# An antibody Fv against a bacterial 4a-hydroxytetrahydrobiopterin dehydratase

A phenylalanine ends the chain of this bacterial 4a-hydroxytetrahydrobiopterin dehydratase, and the site considered here joined that aromatic tail to a neighbouring helical surface. The binder was an antibody Fv. All structures and effects on binding came from computation, and none was measured.

Target sequence: MNNKNIQHLLKSIPKWSLVKEEGIFKIQRCYKFKNFKQALNFTNMIGDMAENVGHHPSLLTEWGRVRVTWWSHSINGLQEIDVICAKKTDALDCF

Starting design: VH: QVQLVESGGGLVQPGRSLRLSCAASGFTFRYQIMHWVRQVPGKGLEWVSGITMVSSKIVYADFVKGRFTIARDNAKNSLFLQMNSLRAEDTALYYCAKDEMIDYEPIYGMDVWGQGTTVTVSS VL: AIQMTQSPSSLSASVGDRVTITCRTSQTISNKLNWYQQKPGKAPKLLIYDATTLQSGVPSRFSGSGYGTDFTLTISSLQPEDFATYFCQQTYSDPRAFGQGTKVEIK

Structure prediction before any mutation:
Amino acid sequence: MNNKNIQHLLKSIPKWSLVKEEGIFKIQRCYKFKNFKQALNFTNMIGDMAENVGHHPSLLTEWGRVRVTWWSHSINGLQEIDVICAKKTDALDCF
Amino acid sequence: QVQLVESGGGLVQPGRSLRLSCAASGFTFRYQIMHWVRQVPGKGLEWVSGITMVSSKIVYADFVKGRFTIARDNAKNSLFLQMNSLRAEDTALYYCAKDEMIDYEPIYGMDVWGQGTTVTVSS
Amino acid sequence: AIQMTQSPSSLSASVGDRVTITCRTSQTISNKLNWYQQKPGKAPKLLIYDATTLQSGVPSRFSGSGYGTDFTLTISSLQPEDFATYFCQQTYSDPRAFGQGTKVEIK
Repeated sequence: MNNKNIQHLLKSIPKWSLVKEEGIFKIQRCYKFKNFKQALNFTNMIGDMAENVGHHPSLLTEWGRVRVTWWSHSINGLQEIDVICAKKTDALDCF
Repeated sequence: QVQLVESGGGLVQPGRSLRLSCAASGFTFRYQIMHWVRQVPGKGLEWVSGITMVSSKIVYADFVKGRFTIARDNAKNSLFLQMNSLRAEDTALYYCAKDEMIDYEPIYGMDVWGQGTTVTVSS
Repeated sequence: AIQMTQSPSSLSASVGDRVTITCRTSQTISNKLNWYQQKPGKAPKLLIYDATTLQSGVPSRFSGSGYGTDFTLTISSLQPEDFATYFCQQTYSDPRAFGQGTKVEIK
């Protein structure tokens, strides 16, 4: 995997940000909701999807928001599965 | 068995209100985008409204103009349509429908429909 | 809202005929078009989604094609059970919209 391939793939997920935490590149999006119940329900839906795929994000759930972060522990960075999972995450809140 | 059952239709006068319900069974309701679609007998299908899994996105057809409100209660496997300020042209058979979901990805096509509930708006 | 126009409004055909129904949209919708079949007194049935993908359980005589603004539903050899009204639907943008329908009558 190289940075050029990931930056091209990131164009397909324009609402996600590339971030770097403790030297590790990750992709992140914050979702906003009306209340904590919506945020928690969304969090649980992502959890179910993650278990099905066998790849897991970091989830920060607060009143009215969920911050979702994808990266691959196996390489301490980003690969195609992280972008695929970001797309699947977007689909759970898309009409 | 996968099923959607509408209720709450009836005969009402113009300007009055009705609340439609849709009871879901045989599938995981909270994962499904839900819709209301209406049809005057012998006429075409008219999309009314839709709502996402956690109710974060709600869309209405232009003809609704703030008169209808869609809602869902995932704990009760139920979808609702509150219809206010009803007009004669709202007379139709109202269907509840769900989009298909494959491997936690929505297919934006309505694969299961109810039998419909009839709303008649007449003096 | 995106305008959806089906052609023809109705048609009559014999068993075994090839039937073609078109749906035109007022702006491009990529491949985000579905086809539904509705028989009298019944709820609609999803036949095709994303322009070309056949829904599970739908006979292979049904096929879809098109991209952008012009879409076609084809029934390769019409059967008696295909007497129905057919609707296209766009799912590209809000609000979603159906075409006005095409009634297929068996001679």

Numbering ran sequentially along each chain rather than by an antibody scheme. Residues marked heavy or light belonged to the binder.

In the starting model, target Phe95 lay against heavy Ile33, His35, Trp47, Thr52 and Val59 and light Arg96. Heavy Tyr31 and Met53 covered target Met45, while heavy Arg30, Lys57 and Glu105 formed salt bridges with target Asp48, Asp93 and Lys88, respectively. Each round mutated the current lead, initially this design.

## CDR-H2 and the adjoining CDR-H1

In round 1, were the binder to take on heavy serine 56 to valine, the predicted result would be a large loss of binding. The serine had rested against target Phe33 and hydrogen-bonded to target Asp93, whereas the mutant could not be placed reliably. Valine has no hydroxyl and branches close to the backbone, and either feature may have suited this spot poorly.

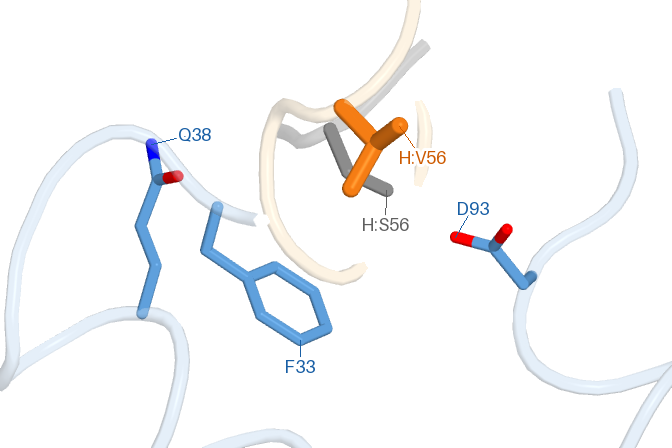
Heavy serine 56 to valine beside target Phe33, Gln38 and Asp93, with the old side chain gray, the new one orange and target residues blue. In every panel, a dashed line is a polar contact in that particular model; some don't hold up in repeat predictions, and the text doesn't count them.

When round 2 introduced heavy threonine 52 to arginine, serine 55 to asparagine, serine 56 to glycine and lysine 57 to leucine, predicted affinity fell sharply. No dependable pose emerged. The set removed both side chains bonded to target Asp93 and put a long cation where threonine had met target Phe95, although their separate effects were unresolved.

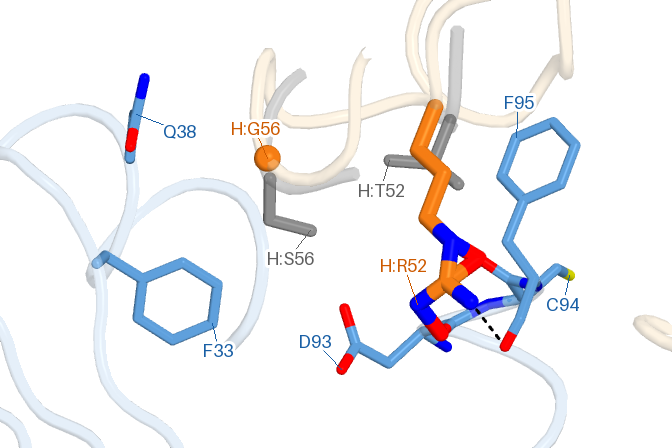
Heavy threonine 52 to arginine and serine 56 to glycine, with target Phe33, Gln38, Asp93, Cys94 and Phe95.

The round 3 binder, bearing heavy arginine 30 to tyrosine, glycine 50 to aspartate and valine 54 to isoleucine, fell far short of the current lead in predicted binding. Heavy Tyr30 traded the salt bridge with target Asp48 for a hydrogen bond and leaned on target Met45. Heavy Ile54 reached target Met45 and Asp93 but lost a backbone bond to target Gln38. Heavy Asp50 found no stable partner, and heavy His35 and Trp47 no longer packed against target Phe95. Disturbance of that pocket may have outweighed the new contacts.

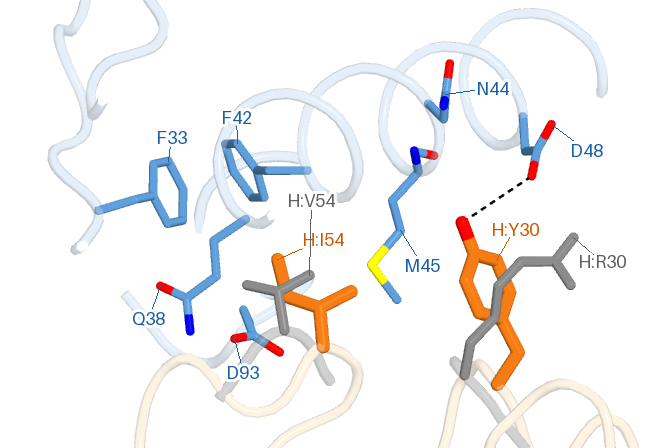
Heavy valine 54 to isoleucine and arginine 30 to tyrosine, with target Phe33, Gln38, Phe42, Met45, Asp48 and Asp93.

Edited in round 4 by heavy isoleucine 33 to leucine, the binder was expected to hold the target about as strongly as before. Both isomers packed against target Phe95, suggesting that either aliphatic shape served. Isoleucine was retained.

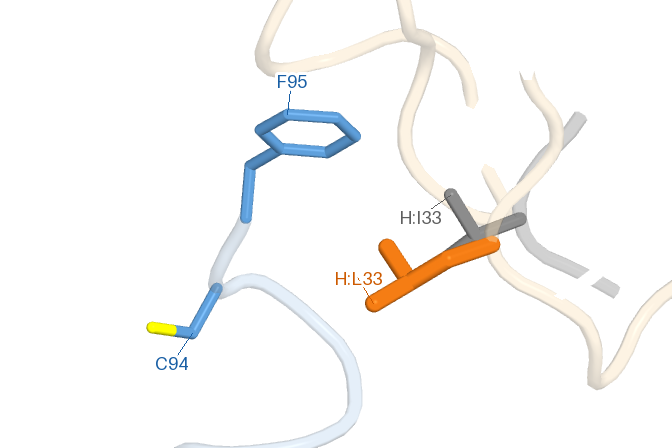
Heavy isoleucine 33 to leucine beside target Cys94 and Phe95.

## The helical surface and the terminal pocket

For round 5, adopting heavy tyrosine 31 to arginine, glycine 50 to serine and tyrosine 108 to phenylalanine meant a large predicted loss of binding. Heavy Tyr31 had covered target Met45 and hydrogen-bonded to target Asp48, while the other positions had only grazed the target's tail. Arginine could in principle pair with the aspartate, but the mutant's placement was too uncertain to show this.

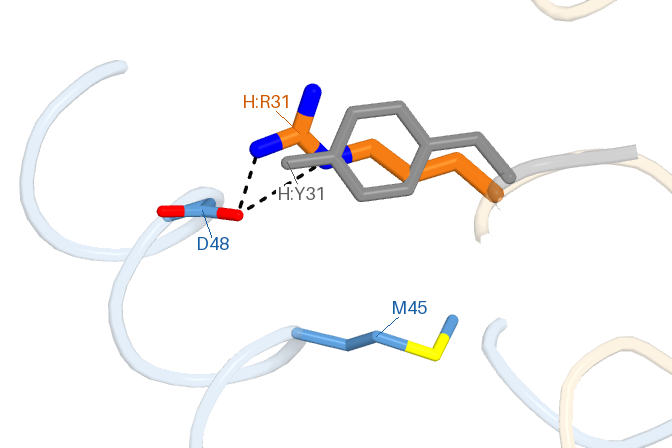
Heavy tyrosine 31 to arginine beside target Met45 and Asp48.

When heavy glutamate 105 to tyrosine was introduced in round 6, predicted affinity fell. The ring lay against target Lys88 and Ala91, and heavy Tyr108 settled onto target Phe95, but the salt bridge to the lysine was gone. The added packing apparently did not replace the charge pair.

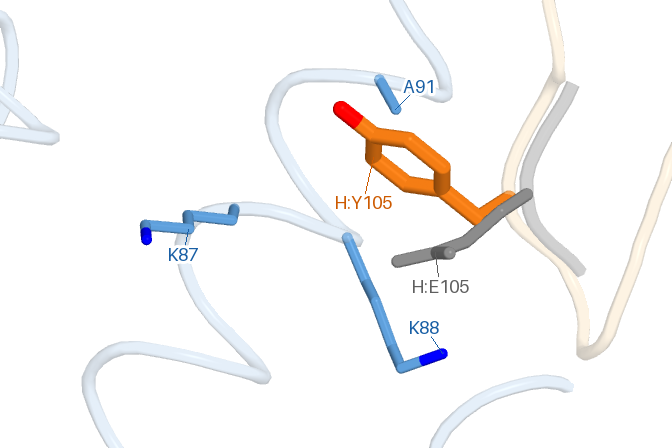
Heavy glutamate 105 to tyrosine near target Lys87, Lys88 and Ala91.

In round 7, the binder bearing heavy isoleucine 33 to tryptophan, histidine 35 to tryptophan, methionine 53 to isoleucine and lysine 57 to asparagine greatly underperformed the current lead in the prediction. It had no trustworthy pose. The indoles may have crowded the space for target Phe95, but the set also altered the packing partner of target Met45 and Leu92 and removed the charge facing target Asp93.

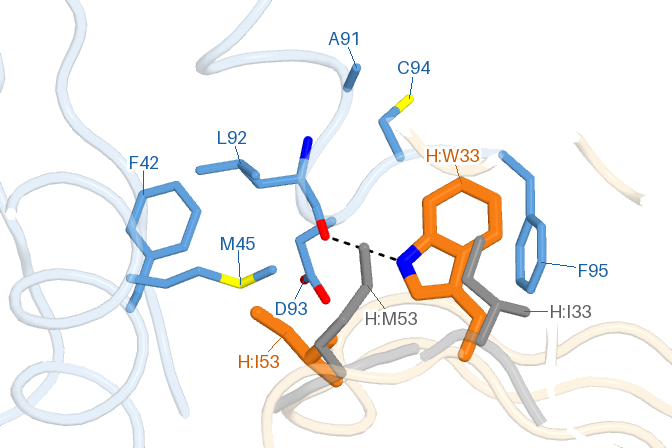
Heavy isoleucine 33 to tryptophan and methionine 53 to isoleucine, with target Phe42, Met45 and Ala91 through Phe95.

With the round 8 mutations, heavy tyrosine 31 to aspartate, glycine 50 to valine, methionine 53 to tyrosine and proline 106 to alanine, the binder was expected to bind far less strongly. Its position could not be established. The replaced residues had touched target Met45, Ala91 and Leu92, among others, and an aspartate facing target Asp48 was one plausible source of repulsion.

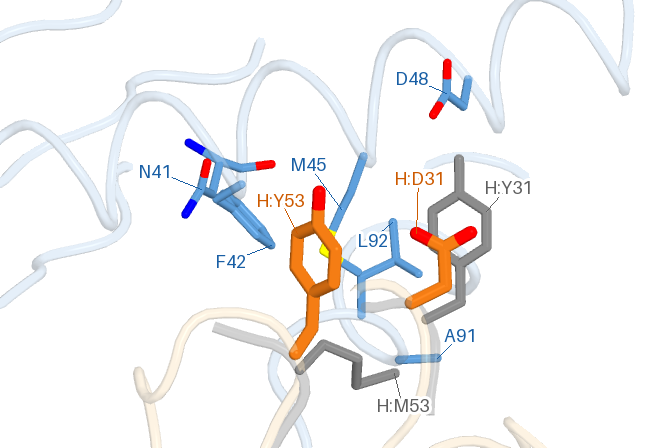
Heavy methionine 53 to tyrosine and tyrosine 31 to aspartate, laid onto the earlier design's pose, with target Asn41, Phe42, Met45, Asp48, Ala91 and Leu92.

Were the binder to take on heavy glutamate 105 to arginine, as in round 9, the computed result would be a loss of binding. The arginine made no lasting contact, although heavy Tyr108 again met target Phe95. Together with round 6, this suggested that target Lys88 favored an acidic partner over a neutral or like-charged one.

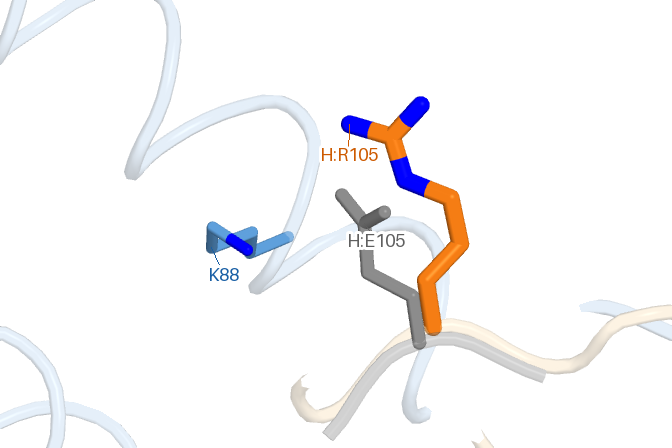
Heavy glutamate 105 to arginine beside target Lys88.

When round 10 brought in heavy glycine 50 to valine, heavy tyrosine 108 to histidine and light arginine 96 to serine, predicted affinity dropped steeply. All these positions bordered target Phe95, and no credible pose remained. Valine added bulk where there had been no side chain, while serine removed the long arm that had lain against the ring, so the pocket may have lost its shape.

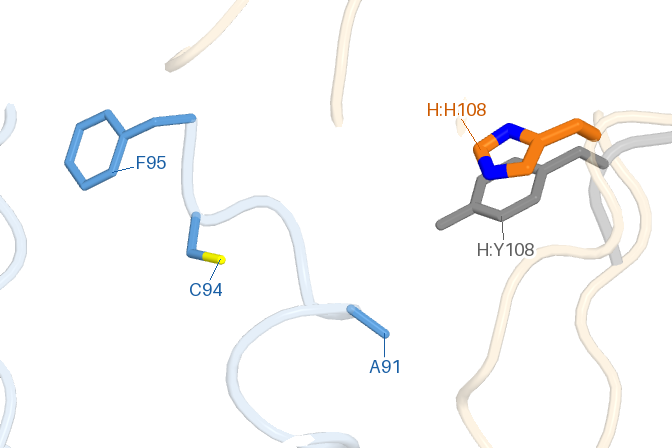
Heavy tyrosine 108 to histidine near target Ala91, Cys94 and Phe95.

The round 11 binder, bearing heavy tyrosine 31 to asparagine, heavy methionine 53 to tyrosine, heavy serine 56 to lysine and light arginine 96 to phenylalanine, trailed the current lead widely in modelled binding. Heavy Tyr53 hydrogen-bonded to the backbone of target Ala91 and Leu92, heavy Lys56 paired with target Asp93, and light Phe96 still met target Phe95. However, heavy Asn31 only brushed target Met45, heavy Arg30 lost its salt bridge, and heavy His35 and Trp47 left target Phe95. These losses probably exceeded the gains.

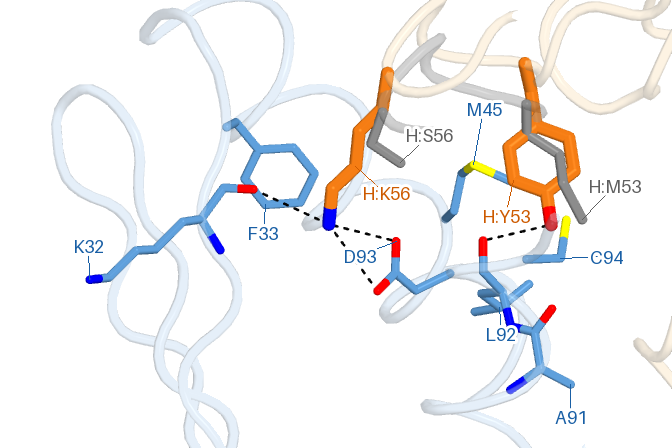
Heavy methionine 53 to tyrosine and serine 56 to lysine, with target Lys32, Phe33, Met45 and Ala91 through Cys94.

Edited in round 12 by heavy tyrosine 31 to phenylalanine, the binder was expected to bind more strongly, and it became the current lead. The ring gave up its hydrogen bond to target Asp48 but kept its packing there and on target Met45, and it now reached target Leu92. Heavy Asp103 gained a salt bridge with target Lys88, and heavy Tyr108 and light Asp94 closed on target Phe95. A purely nonpolar ring seemed to fit the methionine and leucine patch better.

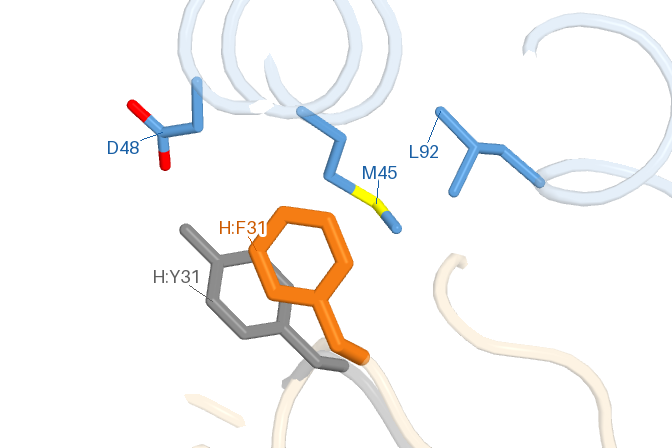
Heavy tyrosine 31 to phenylalanine beside target Met45, Asp48 and Leu92.

## CDR-H3 and the interface rim

In round 13, adopting heavy serine 55 to glycine, heavy lysine 57 to threonine, heavy tyrosine 104 to phenylalanine and light asparagine 31 to aspartate gave a predicted loss of binding. Heavy Phe104 still covered target Met49 and Asn52, and the light position remained out of contact. Polar links disappeared, however, from heavy position 55 to target Gln38, from heavy position 57 to target Asp93, and from heavy Asp103 to target Lys88, which together offered a likely explanation.

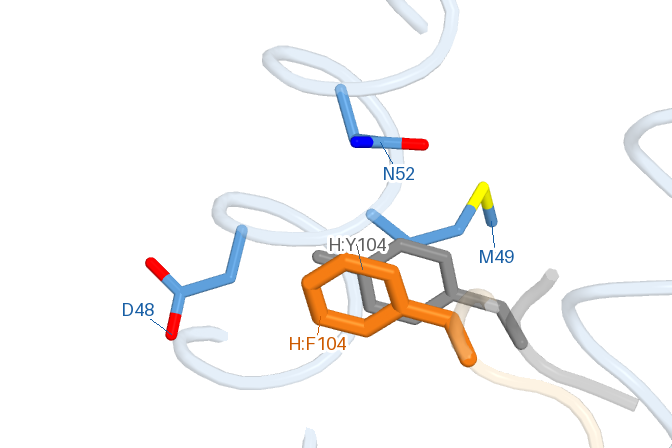
Heavy tyrosine 104 to phenylalanine beside target Asp48, Met49 and Asn52.

When round 14 introduced heavy threonine 52 to serine, heavy isoleucine 58 to leucine, heavy proline 106 to alanine and light serine 30 to aspartate, predicted affinity rose, and the whole set was carried forward. The smaller heavy Ser52 and Ala106 eased off target Phe95 and Ala91, while the other mutated positions stayed out of contact. Heavy Ile33 and Tyr108 now packed against target Cys94, and heavy Lys57 against target Phe95. The tail may have gained room to settle, though no single mutation could be credited. Heavy Glu105 lost its salt bridge, but heavy Asp103 still engaged target Lys88.

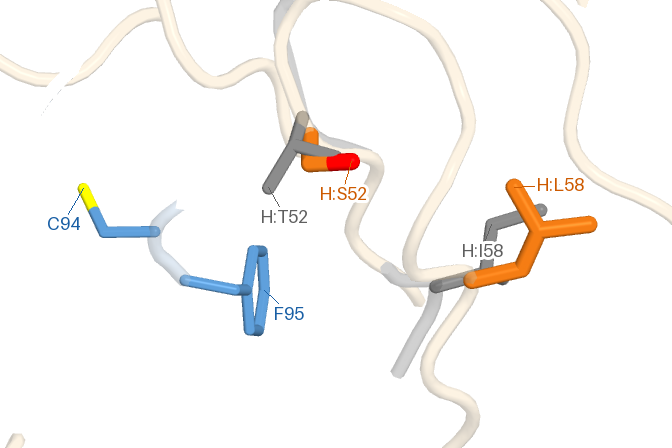
Heavy threonine 52 to serine and isoleucine 58 to leucine, with target Cys94 and Phe95.

The round 15 binder, bearing heavy serine 55 to threonine, heavy serine 56 to threonine, heavy tyrosine 108 to valine and light aspartate 94 to proline, markedly underperformed the current lead in computed binding. Heavy Thr56 and light Pro94 preserved their predecessors' contacts, and the heavy Glu105 salt bridge returned. Yet heavy Val108 no longer reached target Cys94 or Phe95, and hydrogen bonds to target Gln38 and Asn52 were lost. Uncovering the tail plausibly contributed.

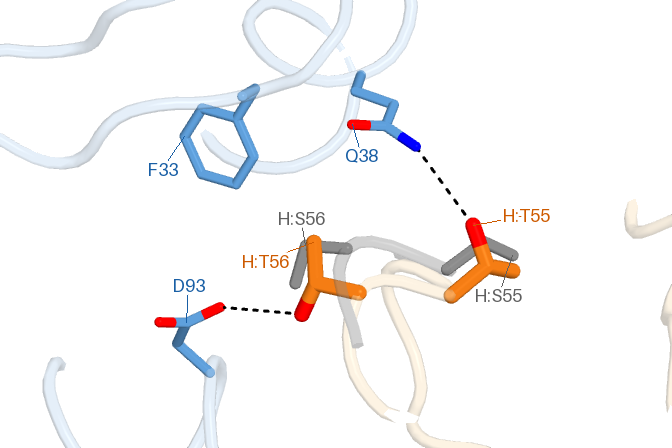
Heavy serine 56 to threonine and serine 55 to threonine, with target Phe33, Gln38 and Asp93.

Given heavy tyrosine 104 to proline, light aspartate 94 to leucine and light arginine 96 to histidine in round 16, the binder was expected to bind much less strongly. Heavy Tyr104 had spanned target Met49, Asn52 and Lys88, hydrogen-bonding to the asparagine, and proline kept none of this. Light Leu94 still met target Phe95, but light His96 hardly did, and heavy Tyr108 lost that contact. The helical surface and the pocket thus appeared to have loosened together.

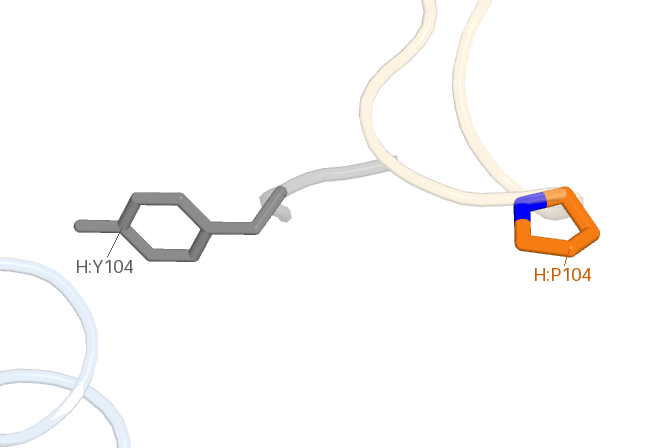
Heavy tyrosine 104 to proline, with the old binder laid onto the new pose and no target residue near enough to draw.

In round 17, were the binder to take on heavy glutamine 32 to histidine, heavy glycine 109 to alanine and light proline 95 to valine, the predicted result would be an improvement in binding. The set was kept. None of these positions touched the target steadily before or after, while heavy Arg30 gained packing on target Met45 and heavy Lys57 left target Phe95. The contacts did not explain the gain, which may have reflected loop conformation.

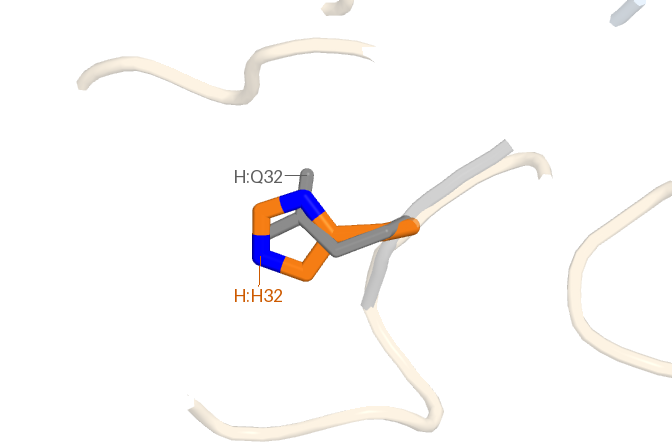
Heavy glutamine 32 to histidine, with no target residue near enough to draw.

## The assembled interface

The best design combined the mutations of rounds 12, 14 and 17. It had a confidently modelled interface and was predicted to bind far better than the starting design.

Final design: VH: QVQLVESGGGLVQPGRSLRLSCAASGFTFRFHIMHWVRQVPGKGLEWVSGISMVSSKLVYADFVKGRFTIARDNAKNSLFLQMNSLRAEDTALYYCAKDEMIDYEAIYAMDVWGQGTTVTVSS VL: AIQMTQSPSSLSASVGDRVTITCRTSQTIDNKLNWYQQKPGKAPKLLIYDATTLQSGVPSRFSGSGYGTDFTLTISSLQPEDFATYFCQQTYSDVRAFGQGTKVEIK

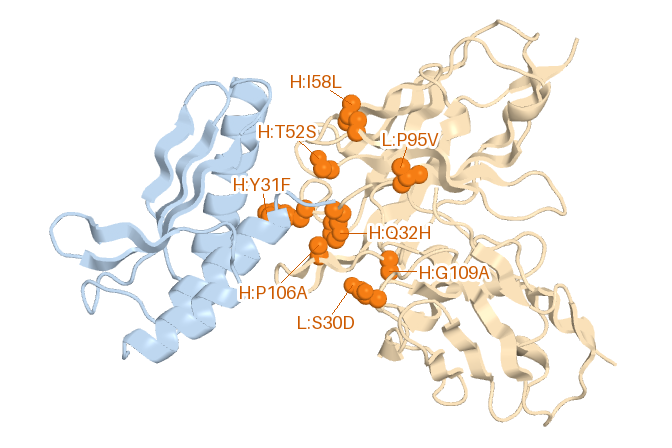
The final complex, with the target pale blue, the binder pale orange and side chains that differ from the start as orange spheres.

The predictions favored a close enclosure of target Cys94 and Phe95, built from an aliphatic residue at heavy 33, heavy His35, Val59 and Tyr108, and light Asp94 and Arg96. Over target Met45 and Leu92 they favored phenylalanine at heavy 31, alongside heavy Met53. Heavy Val54 supplied nonpolar packing against target Phe33 and Phe42, and heavy Tyr104 laid a ring over target Met49 while hydrogen-bonding to target Asn52.

Around this core, the favored pattern was a cation at heavy 30 for target Asp48, small serines at heavy 55 and 56 beside target Gln38 and Asp93, and acidic residues in CDR-H3 near target Lys88, with heavy Asp103 ultimately making the salt bridge.

The predictions argued most directly against valine at heavy 56 and against tyrosine or arginine at heavy 105. Less certainly, because the mutations came in groups, they disfavored replacing heavy Gly50, crowding the terminal pocket, putting charged or small polar residues at heavy 31, and removing the rings at heavy 104 and 108. New contacts elsewhere did not rescue designs that loosened their hold on target Phe95.